# Designing a minibinder against a Bacillales CdiI immunity protein

An arginine stands out on this binding site, in a helix that also carries a glutamate, with tyrosines nearby. It belongs to the target, a CdiI immunity protein domain-containing protein from Bacillales. The binder is a 91-residue minibinder that meets it with helices 1 and 3.

Target sequence: MKKNASLKHKYMEQEVSYENLKYFIESYFNWSMDFADLENLIEEFKSRELPAYVEGLTQEIEVINELKNWDNVQEFVYLYGQRNLNIKKIECIIELLLTKLHGDK

Starting binder: SKELEEAAEDRELVQEILREVKKSFQGGKDLEEILKKYFELVKKLKSLRALKVRLDNVERMAKKTGNPIIEKFYKELEKYVKEQEEKEKAQ

Modelled complex:
């Protein structure tokens, strides 16, 4: 049960700074990429980006995993990746990011 | 550090590049014109790392679409990236 989902912040949807997630979506996982390549794209991000940016994304993903704000993530992916994904796929993206980013720390 | 500053600049430029490409698609420009603009902007990237990410993305688009215009562009960008790689080795 996901009772520990974080309380929604009244302005989180407008002012949440997920700059590393935004960059990942725009640069590595936009409309031109296949969902099937996501794991490889995460590995490329880890291998090509500076450690500080990889850690920044990791921390953002940890916040998202605590908040469970799937609608906001879906909006990010739509706005910056031009991909209209259902919530199950959004959850899969976050779970895969969490797994891959933690597994190589 | 200088490496962090270059990475931050390249990151902002990549975001600008992708927004400009999106605008061009929404404005109905043809693919060759879009790719020319993309290349002009990509040449402003400071690091070989950022260039290689862009090259990988174009390779994926070429394979996904099979579009000969994109395949030709991939070869042009690949040549440019190799030239930049050789310049860094010579320095």
């Amino acid at each position: 049960m996901k009772k520990n989902a974080s309380l929604k912040h009244k302005y989180m949807e407008q002012e949440v700074s997920y700059e590393n997630l935004k960059y990942f979506i725009e640069s590595y996982f936009n409309w031109s990429m296949d969902f099937a390549d996501l794991e490889n794209l995460i590995e490329e991000f880890k291998s090509r980006e500076l450690p500080a940016y990889v850690e920044g994304l990791t921390q953002e993903i940890e916040v998202i995993n605590e908040l469970k704000n799937w609608d906001n993530v879906q909006e990010f992916v739509y706005l910056y990746g031009q991909r209209n994904l259902n919530i199950k796929k959004i959850e899969c993206i976050i779970e895969l990011l969490l797994t891959k980013l933690h597994g190589d720390k | 550090s200088k490496e962090l500053e270059e990475a931050a600049e390249d990151r902002e430029l990549v975001q600008e590049i992708l927004r400009e490409v999106k605008k061009s698609f929404q404005g109905g420009k043809d693919l060759e014109e879009i790719l020319k603009k993309y290349f002009e902007l990509v040449k402003k990237l400071k690091s070989l790392r950022a260039l290689k990410v862009r090259l990988d993305n174009v390779e994926r688009m070429a394979k996904k679409t099979g579009n000969p215009i994109i395949e030709k562009f991939y070869k042009e960008l690949e040549k440019y990236v190799k030239e930049q790689e050789e310049k860094e080795k010579a320095q």

Nothing here is measured in a lab: both the structures and the effect of each mutation are computed. In each round, a script makes one mutation in the current lead, the best binder so far.

## Helix 1 beside target E26 and Q82

Round 1 tests L18H, at a helix 1 leucine that rests against target E26. The modelled interface is less stable than that of the starting binder. No reliable pose emerges, so there are no new contacts to inspect. A polar ring may be a poor substitute for an aliphatic side chain here.

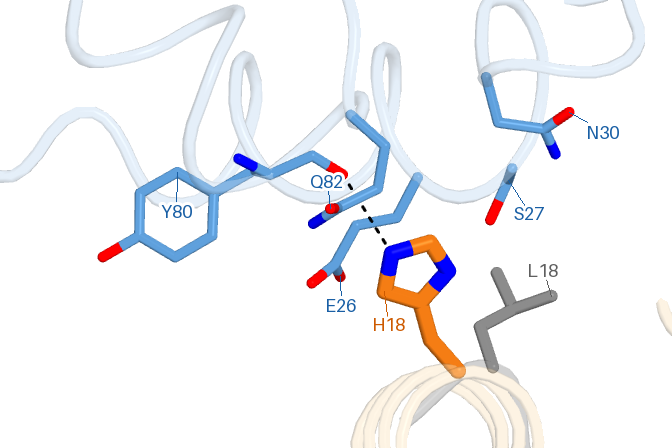
L18H near target E26, S27 and N30, with the old side chain in gray, the new one in orange and target residues in blue. The close-ups each come from a single predicted structure, whose polar contacts are dashed; only those that persist from model to model count as bonds in the text.

Round 2 makes K22A, shortening a helix 1 lysine that lies against target Q82. Set against the current lead, predicted binding is about equivalent, and the lysine stays. Alanine only grazes Q82, which suggests that the longer side chain's contact contributes little.

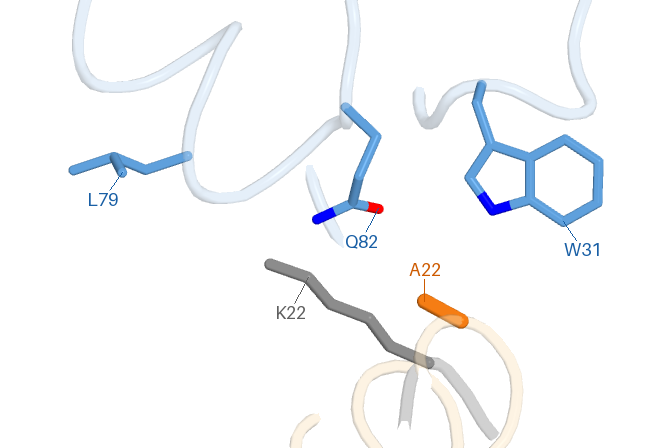
K22A, shown with target W31, L79 and Q82.

Round 3 returns to the leucine beside target E26 with L18V. Predicted binding is roughly preserved, and the lead is unchanged. Valine hardly reaches E26, so aliphatic character may matter more at this position than close contact with that glutamate.

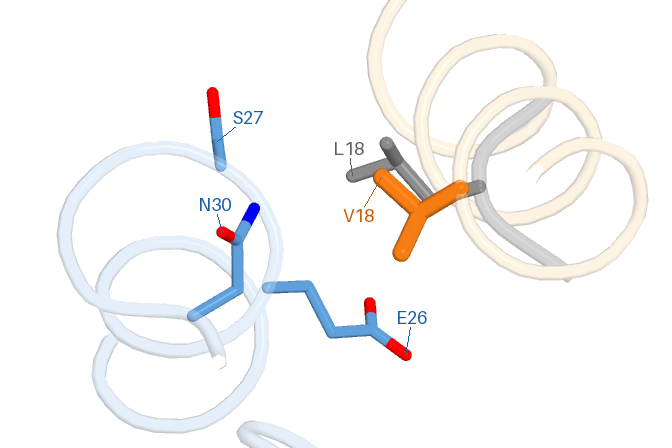
L18V, shown with target E26, S27 and N30.

## The acidic patch and the start of helix 1

Round 4 introduces R60Y in helix 3, where the arginine forms a salt bridge with target E44. One would expect this variant to bind far more tightly than the current lead, and it becomes the new lead. The tyrosine lies against target M33 and D37, hydrogen bonding to D37 and to the backbone of D34. Binder K52 also comes near the like charge of target R48. The ring probably suits this patch because it combines a broad packing surface with a hydroxyl for polar partners, outweighing the lost salt bridge.

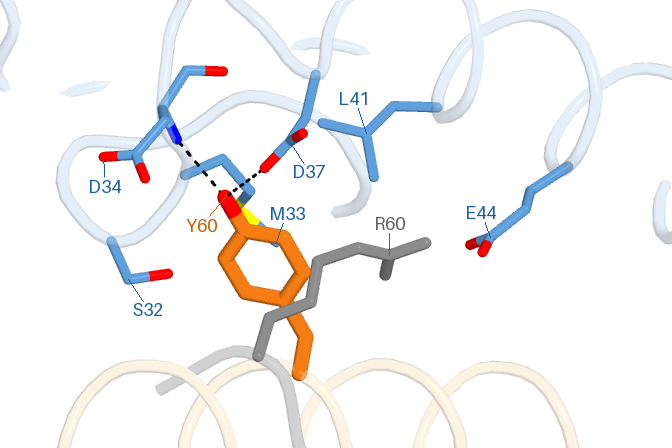
R60Y among target M33, D34, D37, L41 and E44.

Round 5 tries A8L, at a helix 1 alanine whose backbone hydrogen bonds to target Y53. The variant's affinity is estimated to be lower than the lead's, so alanine stays. The backbone bond survives, but binder L4 loses touch with target L50, and binder K64 trades its bond to the target S32 backbone for a salt bridge with D37. The extra bulk may shift how the whole binder sits.

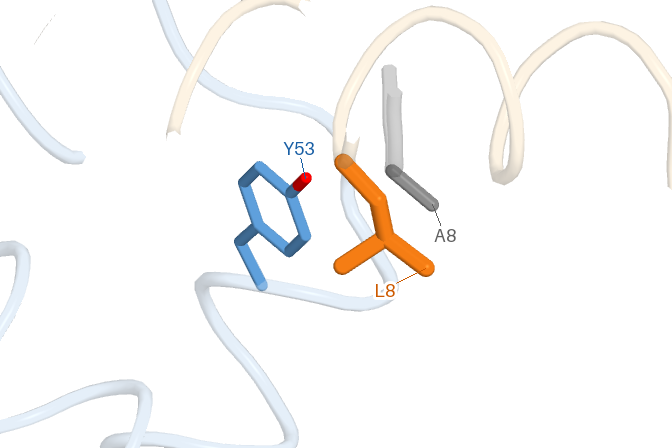
A8L beside target Y53.

Round 6 makes L4K one turn earlier, where the leucine leans on target L50. The interface is predicted to be less stable, and the mutation is dropped. Lysine only brushes target Y53, and binder A7 also loses its contact with L50. A charged side chain seems to loosen this small hydrophobic cluster.

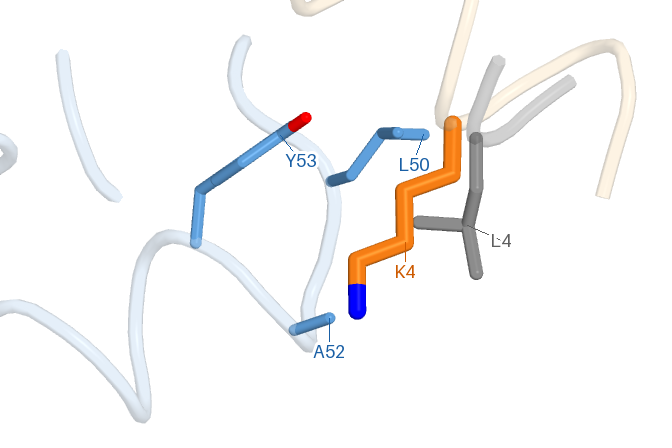
L4K, shown with target L50, A52 and Y53.

## Around target S27, and positions outside the interface

Round 7 tests L18R, replacing the helix 1 leucine that touches target E26. Compared with the current lead, predicted binding is far weaker, and leucine is kept. The binder cannot be placed with confidence. Although arginine could in principle pair with a glutamate, this position appears to prefer a compact nonpolar group to a long charged one.

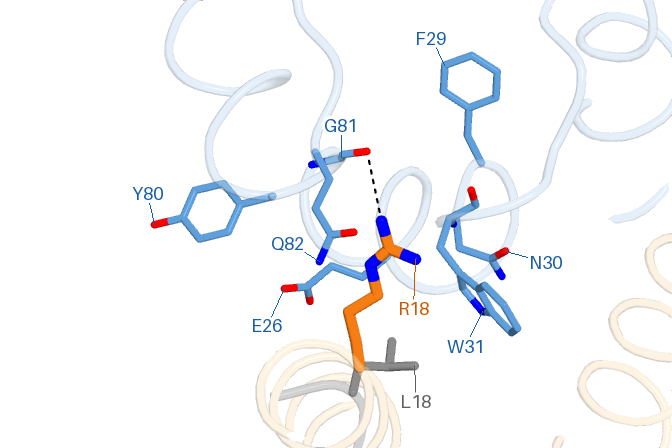
L18R, shown with target E26, N30, W31 and Q82.

Round 8 makes R54H in helix 3, where the arginine hydrogen bonds to target S27. Computed binding is greatly diminished, so the lead stands. Histidine finds no lasting partner on the target, and binder L18 comes away from E26. New contacts from binder N57 to target N30 and from binder Y60 to target S32 do not compensate. Histidine is probably too short to reach the serine.

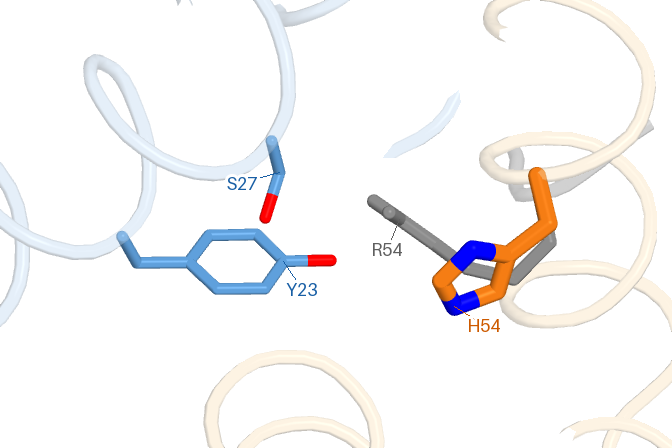
R54H near target Y23 and S27.

Round 9 reverses a charge on helix 2 with K37E, at a lysine that has no persistent contact with the target. The variant is expected to bind more tightly than the current lead, and K37E is carried forward with R60Y. The glutamate has no regular target partner either, and binder L18 loses its contact with target E26. The contacts do not explain this gain.

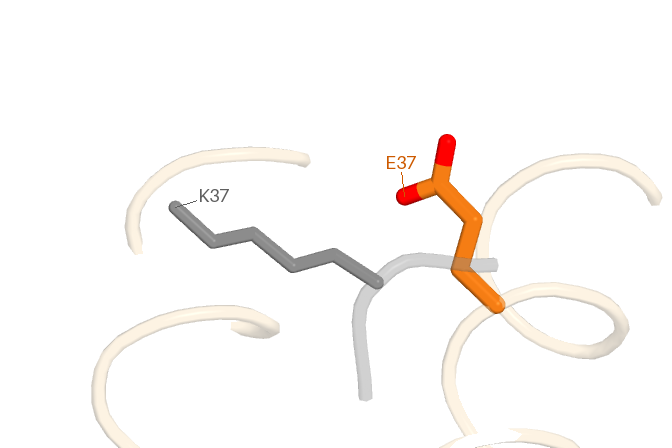
K37E, with no target residue close enough to be drawn.

Round 10 introduces V53W, at a helix 3 valine nestled against target Y28 and R48. Estimated affinity falls below the lead's, and valine stays. Tryptophan keeps both contacts and adds a hydrogen bond to target S27, but binder K52 moves away from target R48 and binder D56 from target E44. The large ring may crowd a spot that valine already fills.

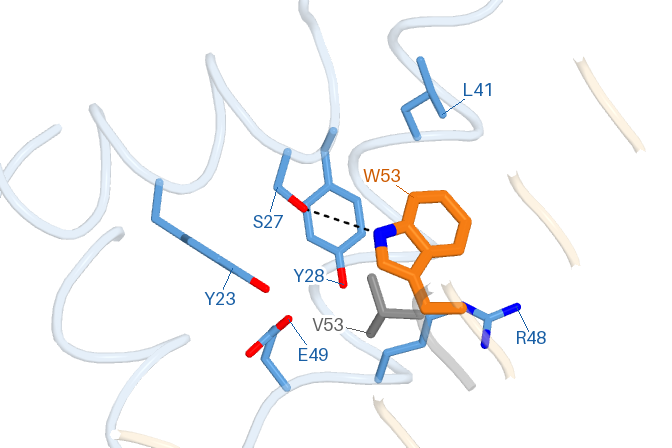
V53W among target S27, Y28 and R48.

Round 11 makes D30S, at a binder loop residue with no sustained target contact. The modelled interface is about as stable as before, and the mutation is not adopted. Serine also stays clear of the target, consistent with a position that has little say in binding.

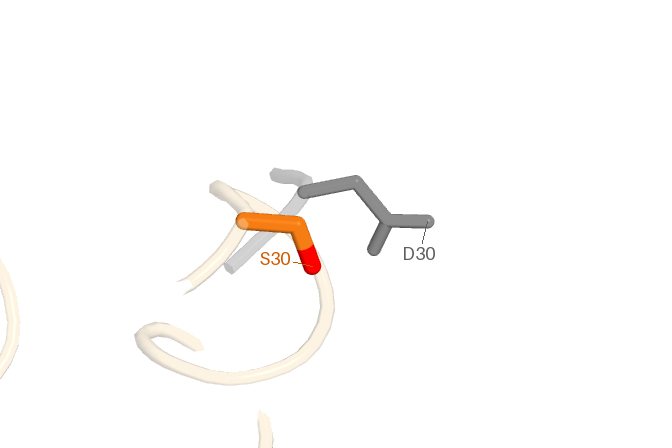
D30S, with no target residue near enough to appear.

## Helix 3 along target R48

Round 12 tests D56N. The binder's aspartate forms a salt bridge with target R48 while sitting near the like charge of target E44. Predicted binding is weaker than the current lead's, so aspartate remains. Asparagine hydrogen bonds to E44, but the salt bridge is gone and binder K52 also leaves R48. Further off, binder L18 regains target E26, and binder K64 swaps its bond to the target S32 backbone for a salt bridge with D37. Pairing with R48 is apparently worth more than relieving the repulsion from E44.

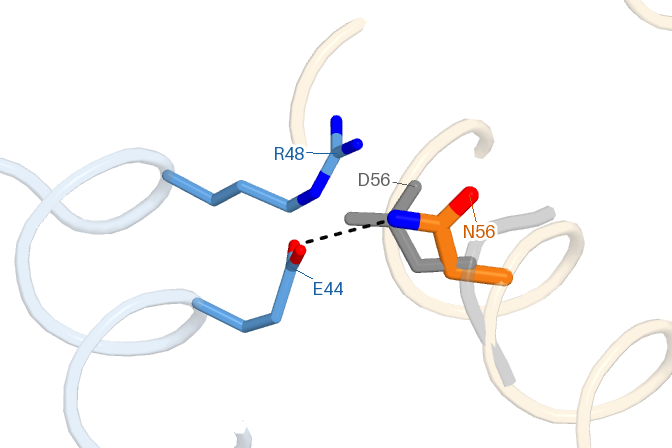
D56N beside target E44 and R48.

Round 13 makes R49G. This binder arginine stretches along target R48, E49 and L50 and hydrogen bonds to the R48 backbone. The mutant's computed binding is sharply diminished, and it is set aside. Glycine keeps only a glancing contact with R48. The lost side-chain packing is the likely cause, and glycine's flexibility may also weaken helix 3.

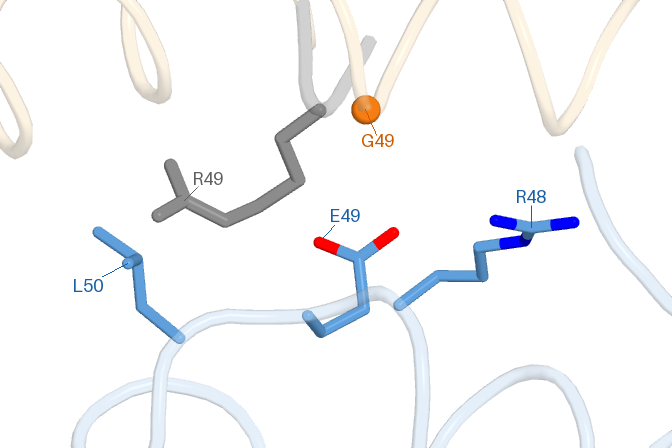
R49G, shown with target R48, E49 and L50.

## The target's S32–D34 loop and E26 flank

Round 14 introduces M61Q, at a helix 3 methionine that sits against target S32. One would expect tighter binding than with the current lead, and M61Q joins K37E/R60Y. Glutamine hydrogen bonds to both the side chain and the backbone of S32. An amide of similar length probably matches this polar loop better than methionine does.

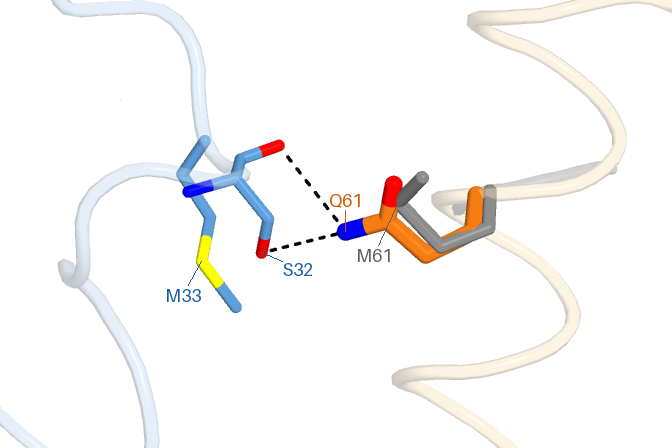
M61Q beside target S32 and M33.

Round 15 tests Y60R, restoring the starting residue. In the current lead, the tyrosine touches target M33, D37 and L41 and hydrogen bonds to D37 and the D34 backbone. The variant's affinity is estimated to be far lower, so tyrosine stays. Arginine forms salt bridges with target D37 and E44 and still touches L41, while binder L4, K22 and R54 pick up contacts elsewhere. As in round 4, the ring's fit against M33 and D34 seems to count for more than charge pairing.

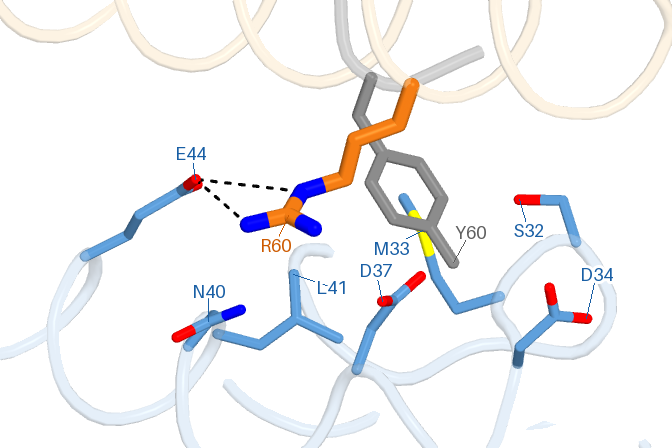
Y60R among target M33, D34, D37, L41 and E44.

Round 16 makes L18D in helix 1, where the leucine now contacts both target E26 and S27. The predicted interface is much less stable, and the lead is unchanged. Aspartate stays against E26 and hydrogen bonds to S27, while binder F25 meets target W31 and binder N57 bonds to the S27 backbone. Placing a carboxylate beside a glutamate probably costs more than these contacts return. Of the replacements tried here, only nonpolar valine is tolerated.

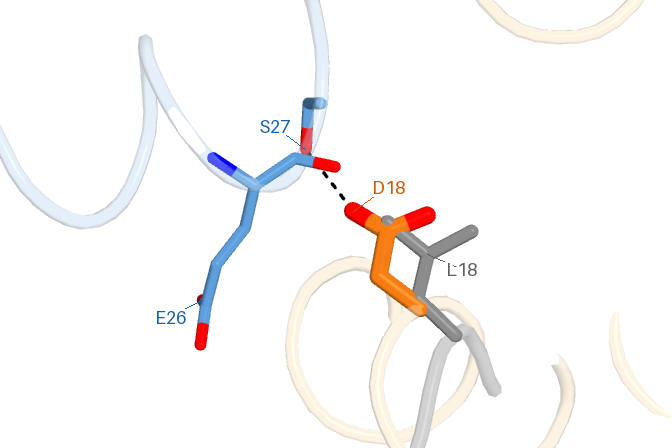
L18D beside target E26 and S27.

Round 17 tries Q15M, at a helix 1 glutamine that hydrogen bonds to target E26. Variant and current lead are about equivalent in predicted binding, and glutamine is retained. Methionine lies across target K22, Y23 and E26. The binder's own K22 gains a hydrogen bond to target Q82, binder F25 touches target W31, and binder E12 approaches the like charge of target E19. The added packing may roughly offset the lost bond to E26.

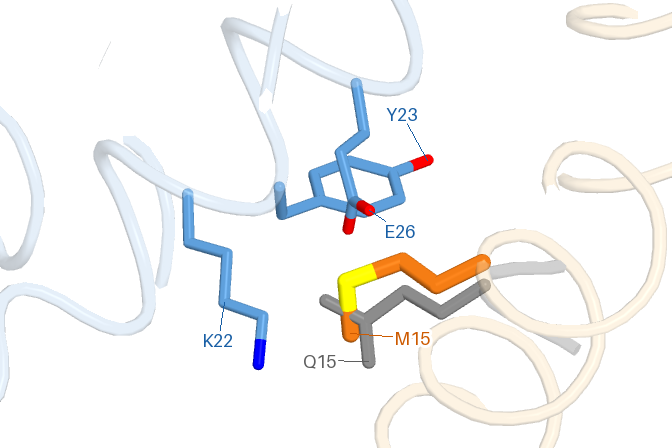
Q15M, shown with target K22, Y23 and E26.

Round 18 makes K64Y in helix 3. The lysine lies against target D34, forms a salt bridge with it and hydrogen bonds to the target S32 backbone. Predicted binding is greatly diminished, and lysine stays. There is no trustworthy pose to examine, but tyrosine cannot supply the positive charge that pairs with D34, and its ring may fit poorly against the loop.

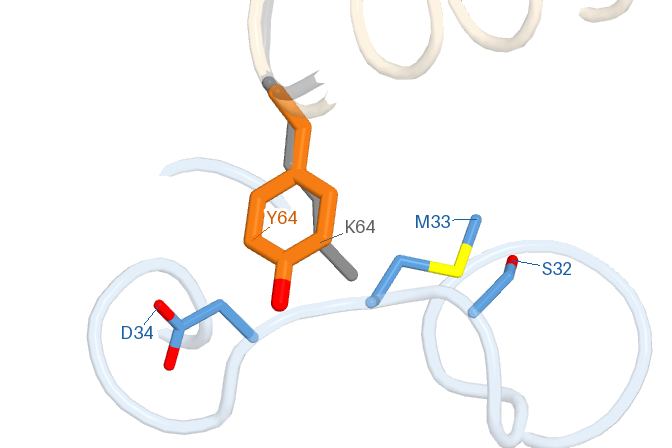
K64Y near target S32, M33 and D34.

## The whole interface

The best design is K37E/R60Y/M61Q. It is predicted to bind far better than the starting binder, and its interface is modelled with confidence.

Final binder: SKELEEAAEDRELVQEILREVKKSFQGGKDLEEILKEYFELVKKLKSLRALKVRLDNVEYQAKKTGNPIIEKFYKELEKYVKEQEEKEKAQ

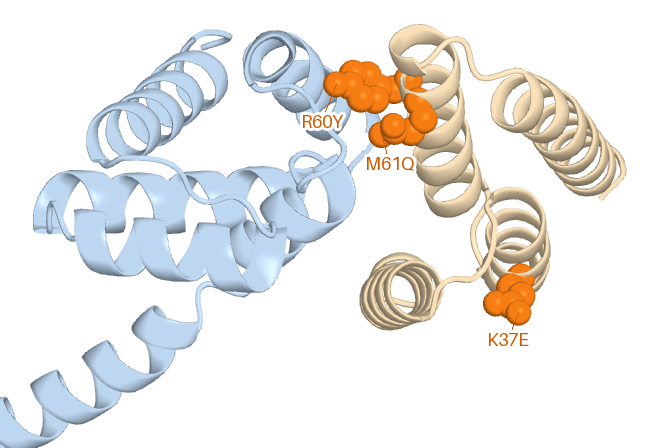
The final complex, with the target in pale blue, the binder in pale orange and the side chains that differ from the start as orange spheres.

The predictions favor a helix 3 that grips the target's S32–D34 loop and the neighboring D37 and L41. On the binder, that means tyrosine over arginine at 60 for packing and hydrogen bonds, glutamine at 61 for target S32, and lysine at 64 for target D34. Around target R48, they favor a long arginine at binder position 49, a compact valine at 53 and a negative charge at 56, with an arginine at 54 reaching to target S27.

On helix 1, the predictions favor a hydrophobic residue at 4 near target L50, a small one at 8 beside target Y53, and leucine or valine at 18. Binder positions 15, 22 and 30 each tolerate the one substitution tried, and glutamate is preferred to lysine at 37 for reasons the contacts do not reveal. The changes predicted to hurt, and so to avoid, are histidine or a charge at 18, lysine at 4, extra bulk at 8 or 53, shortening the arginines at 49 and 54, and removing the charge at 56 or 64.